User: This site on a PadR family transcriptional regulator from Actinomycetes mixes charged side chains with exposed aromatic rings and prolines. How can an antibody cover the nonpolar parts while compensating the charges it shields from water?

Target: MPPQPTATQLRKGVLELAILTLLAEEESYGAELVDRLSHHPGLAAPAGTVYPLLTRLTRAKALTTRWQESPVGPPRKYYSLTREGHELRTTLTEDWRLLVDAMTTLLPDPA

Starting Fv: VH: QVQLVQSGAEVKKPGASVKVSCKAFGYTFTDYDIHWVRQAPGQGLEWVGWIFPDNGDTNYAQKFQGRVTMTRDTSISTAYMELSRLRSDDTAVYYCARDDMMMDAFDIWGQGTMVTVSS VL: DIQMTQSPSSVSASVGDRVTIACRASESIRKGLNWYQQRPGKAPQLLIYAATYLLSGVPSRFSGSGSGTDFTLTINSLQPEDFATYYCQQFDPTIDTFGGGTKLEIK

The two are predicted to dock like this:
Amino acid sequence: MPPQPTATQLRKGVLELAILTLLAEEESYGAELVDRLSHHPGLAAPAGTVYPLLTRLTRAKALTTRWQESPVGPPRKYYSLTREGHELRTTLTEDWRLLVDAMTTLLPDPA
Amino acid sequence: QVQLVQSGAEVKKPGASVKVSCKAFGYTFTDYDIHWVRQAPGQGLEWVGWIFPDNGDTNYAQKFQGRVTMTRDTSISTAYMELSRLRSDDTAVYYCARDDMMMDAFDIWGQGTMVTVSS
Amino acid sequence: DIQMTQSPSSVSASVGDRVTIACRASESIRKGLNWYQQRPGKAPQLLIYAATYLLSGVPSRFSGSGSGTDFTLTINSLQPEDFATYYCQQFDPTIDTFGGGTKLEIK
């Protein structure tokens, strides 16, 4: 049985596209995004996986952030897509669809 | 207890290299960036760069490009900063600091490592 | 590139005084502005993040305010342990920028 890194690597590639897609729908703060991902089985990921991806995407100029005051706790950092983020999402969507088509061809039909 | 513990003071000659270590305790090392900040005697804080321990990504201030290398060893929760071709104006205390990605702030700092460059 | 300018560079004050330290950004920034305290011979310590939010354990005599280009740190009723150097920081996910510092000295 391969080590956990193999399953983690496959999921990380998909998580980046999932995050961009959720943020294209509506901006979110980090904890909310973790929750939104949890509603899609197979895409659920802990905060320790999601926050590094958000940071990487922000450094790549695909996301932008704003702070919003919170009445009862720390301020919330909201993420939203930039123009570059929408372009990246489009590219990754095309790549994903090509990958899905290829793997569908290669994988056997369920018994 | 969450803390960062740095290696001891170094005395170097011009042209040499120095490698400072920063060991993390009490938290998941790979979840947070480590930044390096230096402070020359009597001067302010100067950002050197960051490393993300999970994947080893780095970014350096332009002033240090080509002379600094940041690495990490996740098996011992330790970050490293190596500065080469040392000059006397590299004499400073070098700090590592944890960047809390939720706060966008350096919430935990190492104790500092004095690096003295003299002929 | 955003430059952070602190003023004054130093201030002399007495225990019990109220002190205000300014930090100005060269262009409008979001509330990703932080304040640090550095006592002599010690590493800096975070006081305030997101311009106004006090870190747990920081005394309530400290407060942060401001937005856009002008930010302030206020210390009400100075205590002996408050004599230190204070730094503002604009956090950018790629490159961080510190202000030049404000040294708070006992009069």

Expert: The structures here are modelled, and every verdict on binding is a prediction drawn from them, not a measurement. HC and LC mark the antibody's heavy and light chains, each numbered sequentially. Initially, HC Asp33, HC Asp104 and LC Lys31 form salt bridges with target Arg59, Lys77 and Glu69, respectively.

User: What does LC T94N do in CDR-L3?

Expert: Predicted affinity rises. Threonine only grazes target Arg59, whereas asparagine rests against it and hydrogen-bonds to its backbone, probably because the amide reaches farther. This design becomes the current lead.

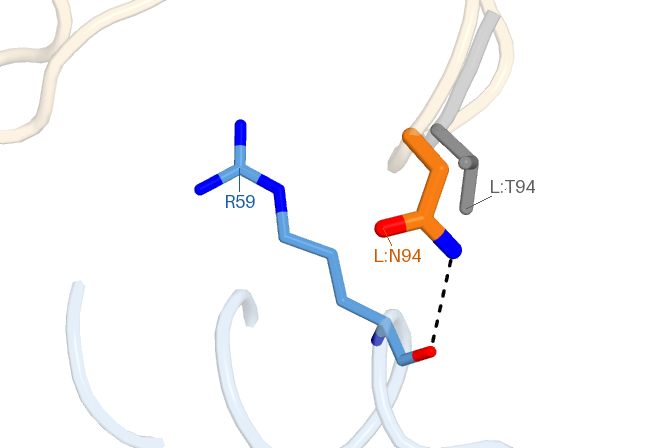
LC T94N beside target Arg59, with the old side chain gray, the new one orange and target residues blue. Each close-up shows one of several predicted models, with close polar atoms joined by dashes; the discussion ignores those that don't recur across predictions.

User: And HC F52I with LC Y53L?

Expert: That design scores far below the current lead. In the CDR2 loops, HC Phe52 lies against target Pro52, and LC Tyr53 covers target Gly73, Pro74 and Pro75. Branched side chains may fit prolines less well than flat rings, but the variant has no reliable structure, and neither substitution is isolated.

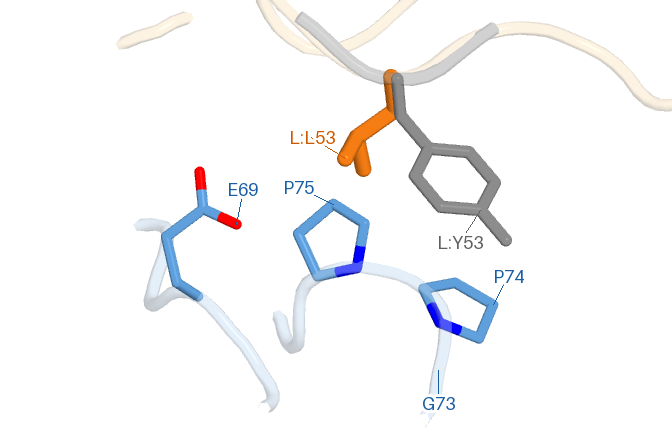
LC Y53L, overlaid on the earlier pose, near target Glu69, Gly73, Pro74 and Pro75.

User: What about HC M102Y in CDR-H3?

Expert: Predicted affinity falls sharply. Methionine nestles against target Tyr51, where a rigid ring may not fit, though the tyrosine cannot be placed with confidence.

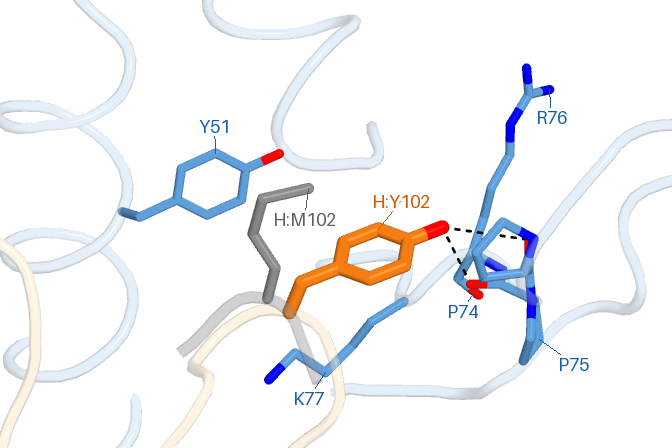
HC M102Y near target Tyr51, Pro75 and Lys77.

User: How does HC D54W fare in CDR-H2?

Expert: It is expected to hurt. Tryptophan touches target Lys12 but gives up aspartate's salt bridge to it, and HC Met101 loses contact with target Pro52. Bulk seems a poor exchange for that charge pair.

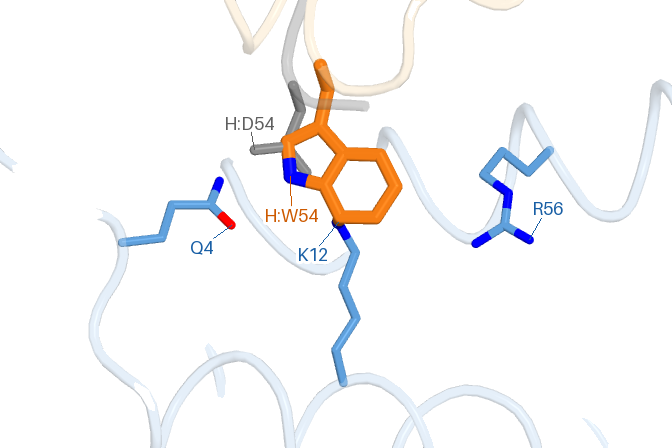
HC D54W with target Gln4, Lys12 and Arg56.

User: Suppose HC F52W accompanies LC Y53L?

Expert: Predicted affinity drops steeply. No dependable pose shows what becomes of the contacts with target Pro52 and the Gly73 to Pro75 loop. Both designs containing LC Y53L suffer, which casts suspicion on it, but both also alter HC Phe52.

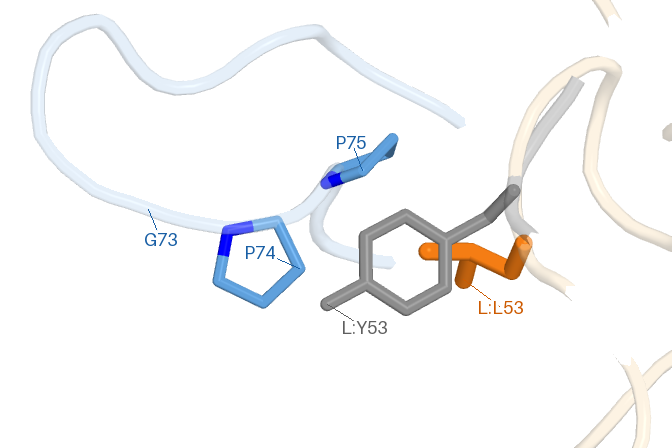
LC Y53L beside target Gly73, Pro74 and Pro75.

User: What happens with LC G32N in CDR-L1?

Expert: It scores above the current lead and is carried forward. Glycine hardly reaches target Trp67, while asparagine hydrogen-bonds to it. LC Arg30 also gains a hydrogen bond to the backbone of target Thr65, so the benefit may extend along the loop.

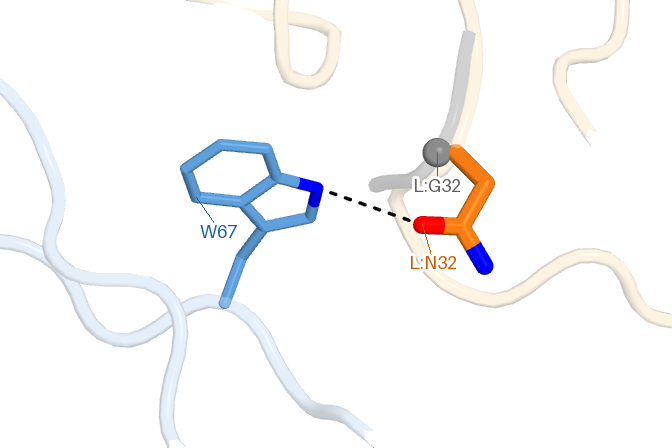
LC G32N next to target Trp67.

User: And HC D31S together with LC N32M?

Expert: Predicted affinity falls. In CDR-H1, serine turns aspartate's simple contact with target Gly48 into a hydrogen bond to its backbone, and HC Asp54 gains a salt bridge to target Arg56. Methionine, however, loses the bond to target Trp67 and only brushes it and Thr65. That loss may outweigh the gains, although the substitutions cannot be separated.

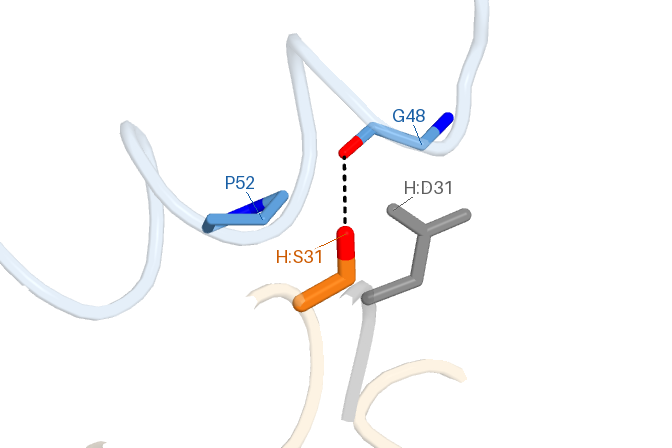
HC D31S near target Gly48 and Pro52.

User: What follows from HC D33Q in CDR-H1?

Expert: It is expected to hurt badly. Aspartate pairs with target Arg59, and neutral glutamine cannot form that salt bridge. The missing charge is the likely cause, though the new arrangement is uncertain.

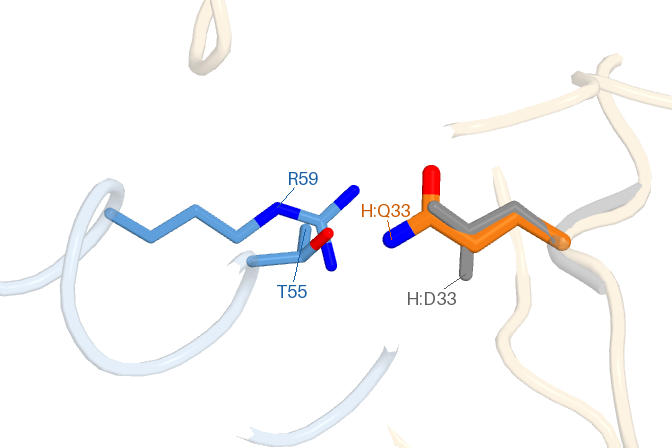
HC D33Q, overlaid on the earlier pose, with target Thr55 and Arg59.

User: How about HC F52E?

Expert: Predicted affinity rises, making this the current lead. Phenylalanine's contact with target Pro52 gives way to salt bridges with target Arg56 and Arg59. An acid apparently suits this basic helix face, so the position does not require a ring.

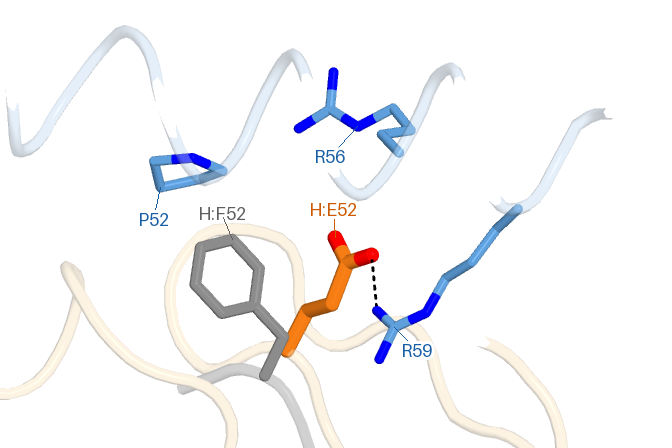
HC F52E among target Pro52, Arg56 and Arg59.

User: What does HC H35W do in CDR-H1?

Expert: The design scores about level with the current lead. Both side chains merely skim target Arg59, so the larger ring seems to add nothing. Histidine stays.

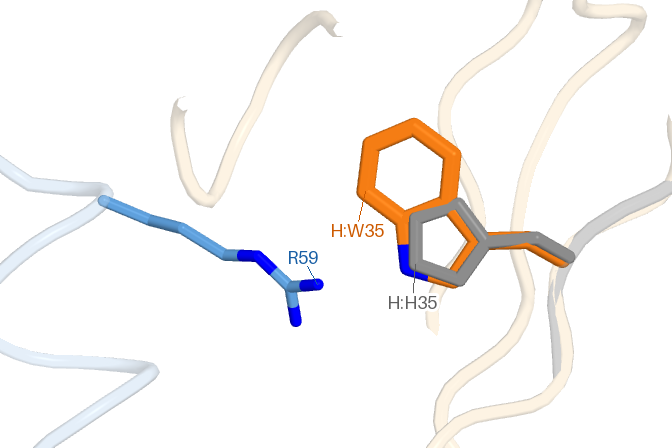
HC H35W near target Arg59.

User: And HC E52D?

Expert: Predicted affinity is essentially unchanged. The shorter acid keeps the bridge to target Arg56 and loses the one to Arg59, while HC Asp54 gains one to target Arg56, perhaps compensating. Glutamate is retained.

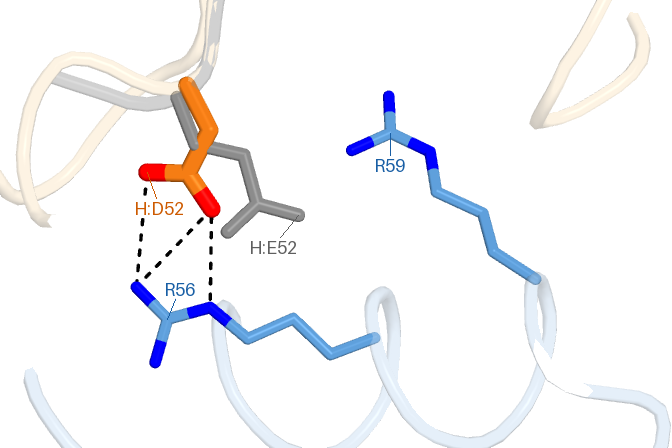
HC E52D with target Arg56 and Arg59.

User: What about HC M101D in CDR-H3?

Expert: It makes little predicted difference and is not kept. Methionine lies against target Tyr51, Pro52 and Thr55. Aspartate keeps the Tyr51 contact and hydrogen-bonds to Thr55, possibly offsetting the lost packing. The backbone hydrogen bond to target Lys77 persists.

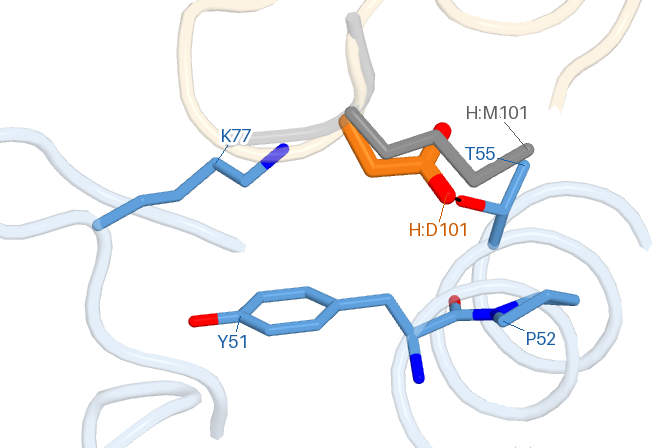
HC M101D amid target Tyr51, Pro52, Thr55 and Lys77.

User: How do HC M101W and LC N94D fare together?

Expert: They roughly tie with the current lead, which stands. Tryptophan keeps the contacts with target Tyr51 and Lys77 but not Pro52 or Thr55, and LC Asp94 loses the bond to target Arg59's backbone. Meanwhile, target Arg56 gains packing from HC Glu52 and a salt bridge from HC Asp54, so gains and losses may cancel.

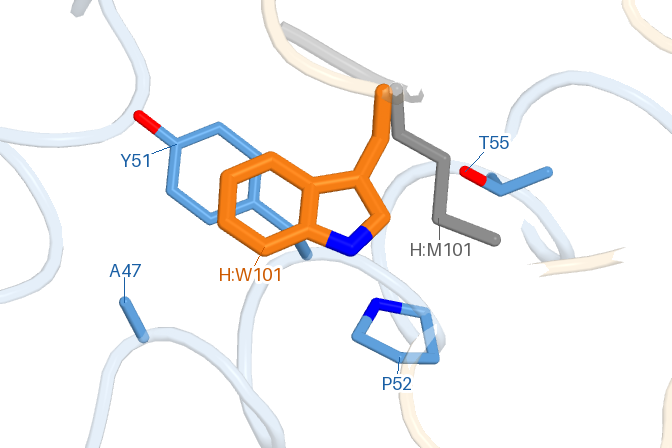
HC M101W near target Ala47, Tyr51, Pro52 and Thr55.

User: What comes of pairing HC W50Y with HC D104H?

Expert: Predicted affinity falls a long way. In the current lead, HC Trp50 in CDR-H2 lies against target Arg59, while HC Asp104 in CDR-H3 touches target Trp67 and forms a salt bridge with target Lys77. The smaller ring, the lost negative charge or both could be responsible, and the modelled complex is too uncertain to say.

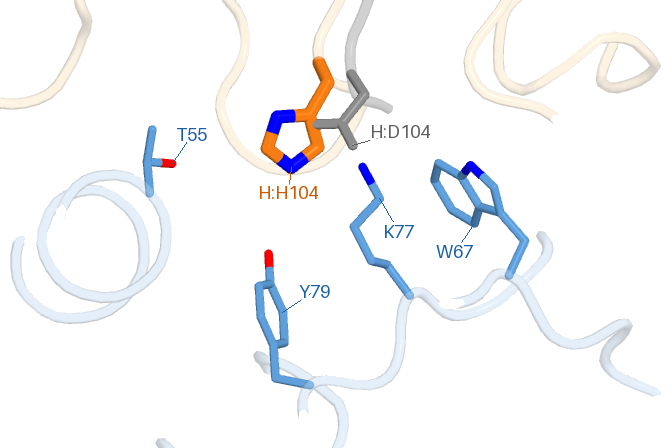
HC D104H near target Thr55, Trp67, Lys77 and Tyr79.

User: And LC N94F?

Expert: This design scores below the current lead. Phenylalanine scarcely meets target Arg59 and has no polar group to replace asparagine's hydrogen bond, which may contribute to the decline.

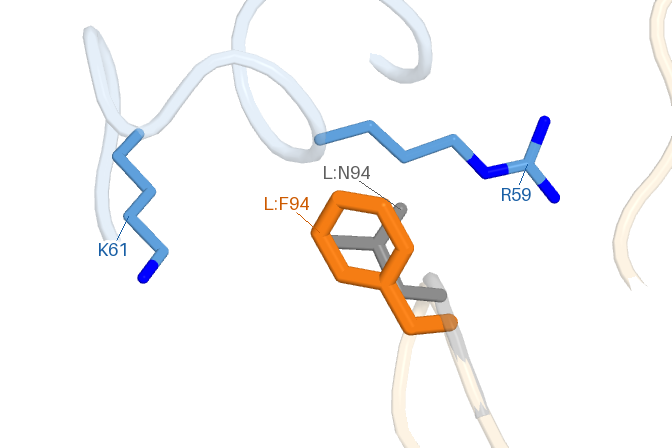
LC N94F beside target Arg59 and Lys61.

User: What about HC M101Y with LC D96T?

Expert: The pair is expected to help, and the design becomes the current lead. Tyrosine keeps the contact with target Tyr51 and the backbone hydrogen bond to target Lys77, but drops methionine's contacts with target Pro52 and Thr55. In CDR-L3, neither aspartate nor threonine at LC 96 touches the target consistently. The contacts do not explain the gain, and neither substitution can be credited alone.

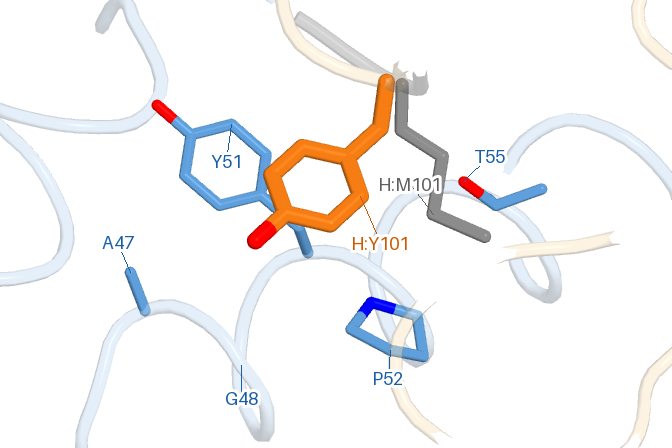
HC M101Y among target Ala47, Gly48, Tyr51, Pro52 and Thr55.

User: Which design ranks highest overall?

Expert: That last one, with a predicted affinity far above that of the starting Fv and a confidently modelled interface. It carries HC F52E, HC M101Y, LC G32N, LC T94N and LC D96T.

Final Fv: VH: QVQLVQSGAEVKKPGASVKVSCKAFGYTFTDYDIHWVRQAPGQGLEWVGWIEPDNGDTNYAQKFQGRVTMTRDTSISTAYMELSRLRSDDTAVYYCARDDYMMDAFDIWGQGTMVTVSS VL: DIQMTQSPSSVSASVGDRVTIACRASESIRKNLNWYQQRPGKAPQLLIYAATYLLSGVPSRFSGSGSGTDFTLTINSLQPEDFATYYCQQFDPNITTFGGGTKLEIK

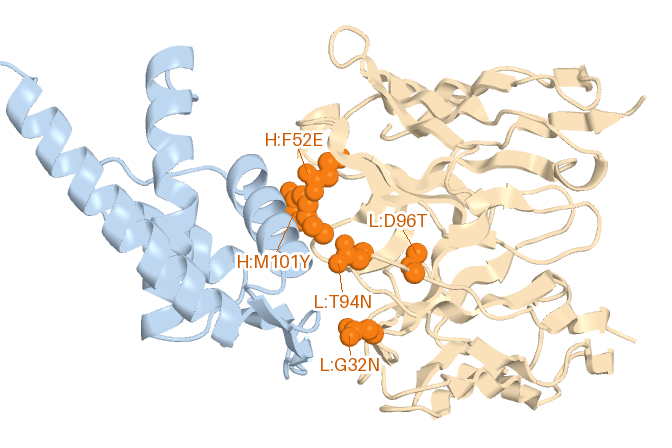
The whole final complex, with the target pale blue, the antibody pale orange and the side chains that differ from the start as orange spheres.

User: So what does this target want from a binder?

Expert: The predictions favor acids facing its basic residues: HC Asp33 for target Arg59, glutamate or aspartate at HC 52 for target Arg56, and HC Asp54 near target Lys12. They also favor asparagines at LC 32 and LC 94, which hydrogen-bond to target Trp67 and the backbone of target Arg59, respectively. Against target Tyr51, methionine suits HC 102, whereas HC 101 accepts varied side chains, perhaps because its bond to target Lys77 comes from the backbone.

HC Trp50 on target Arg59, HC Asp104 at target Lys77 and LC Tyr53 over the target's Pro74 and Pro75 look worth keeping, although that evidence comes only from paired substitutions. The predictions argue against neutralizing HC Asp33, putting tyrosine at HC 102, or trading the polar contacts of HC 54 and LC 94 for aromatic bulk.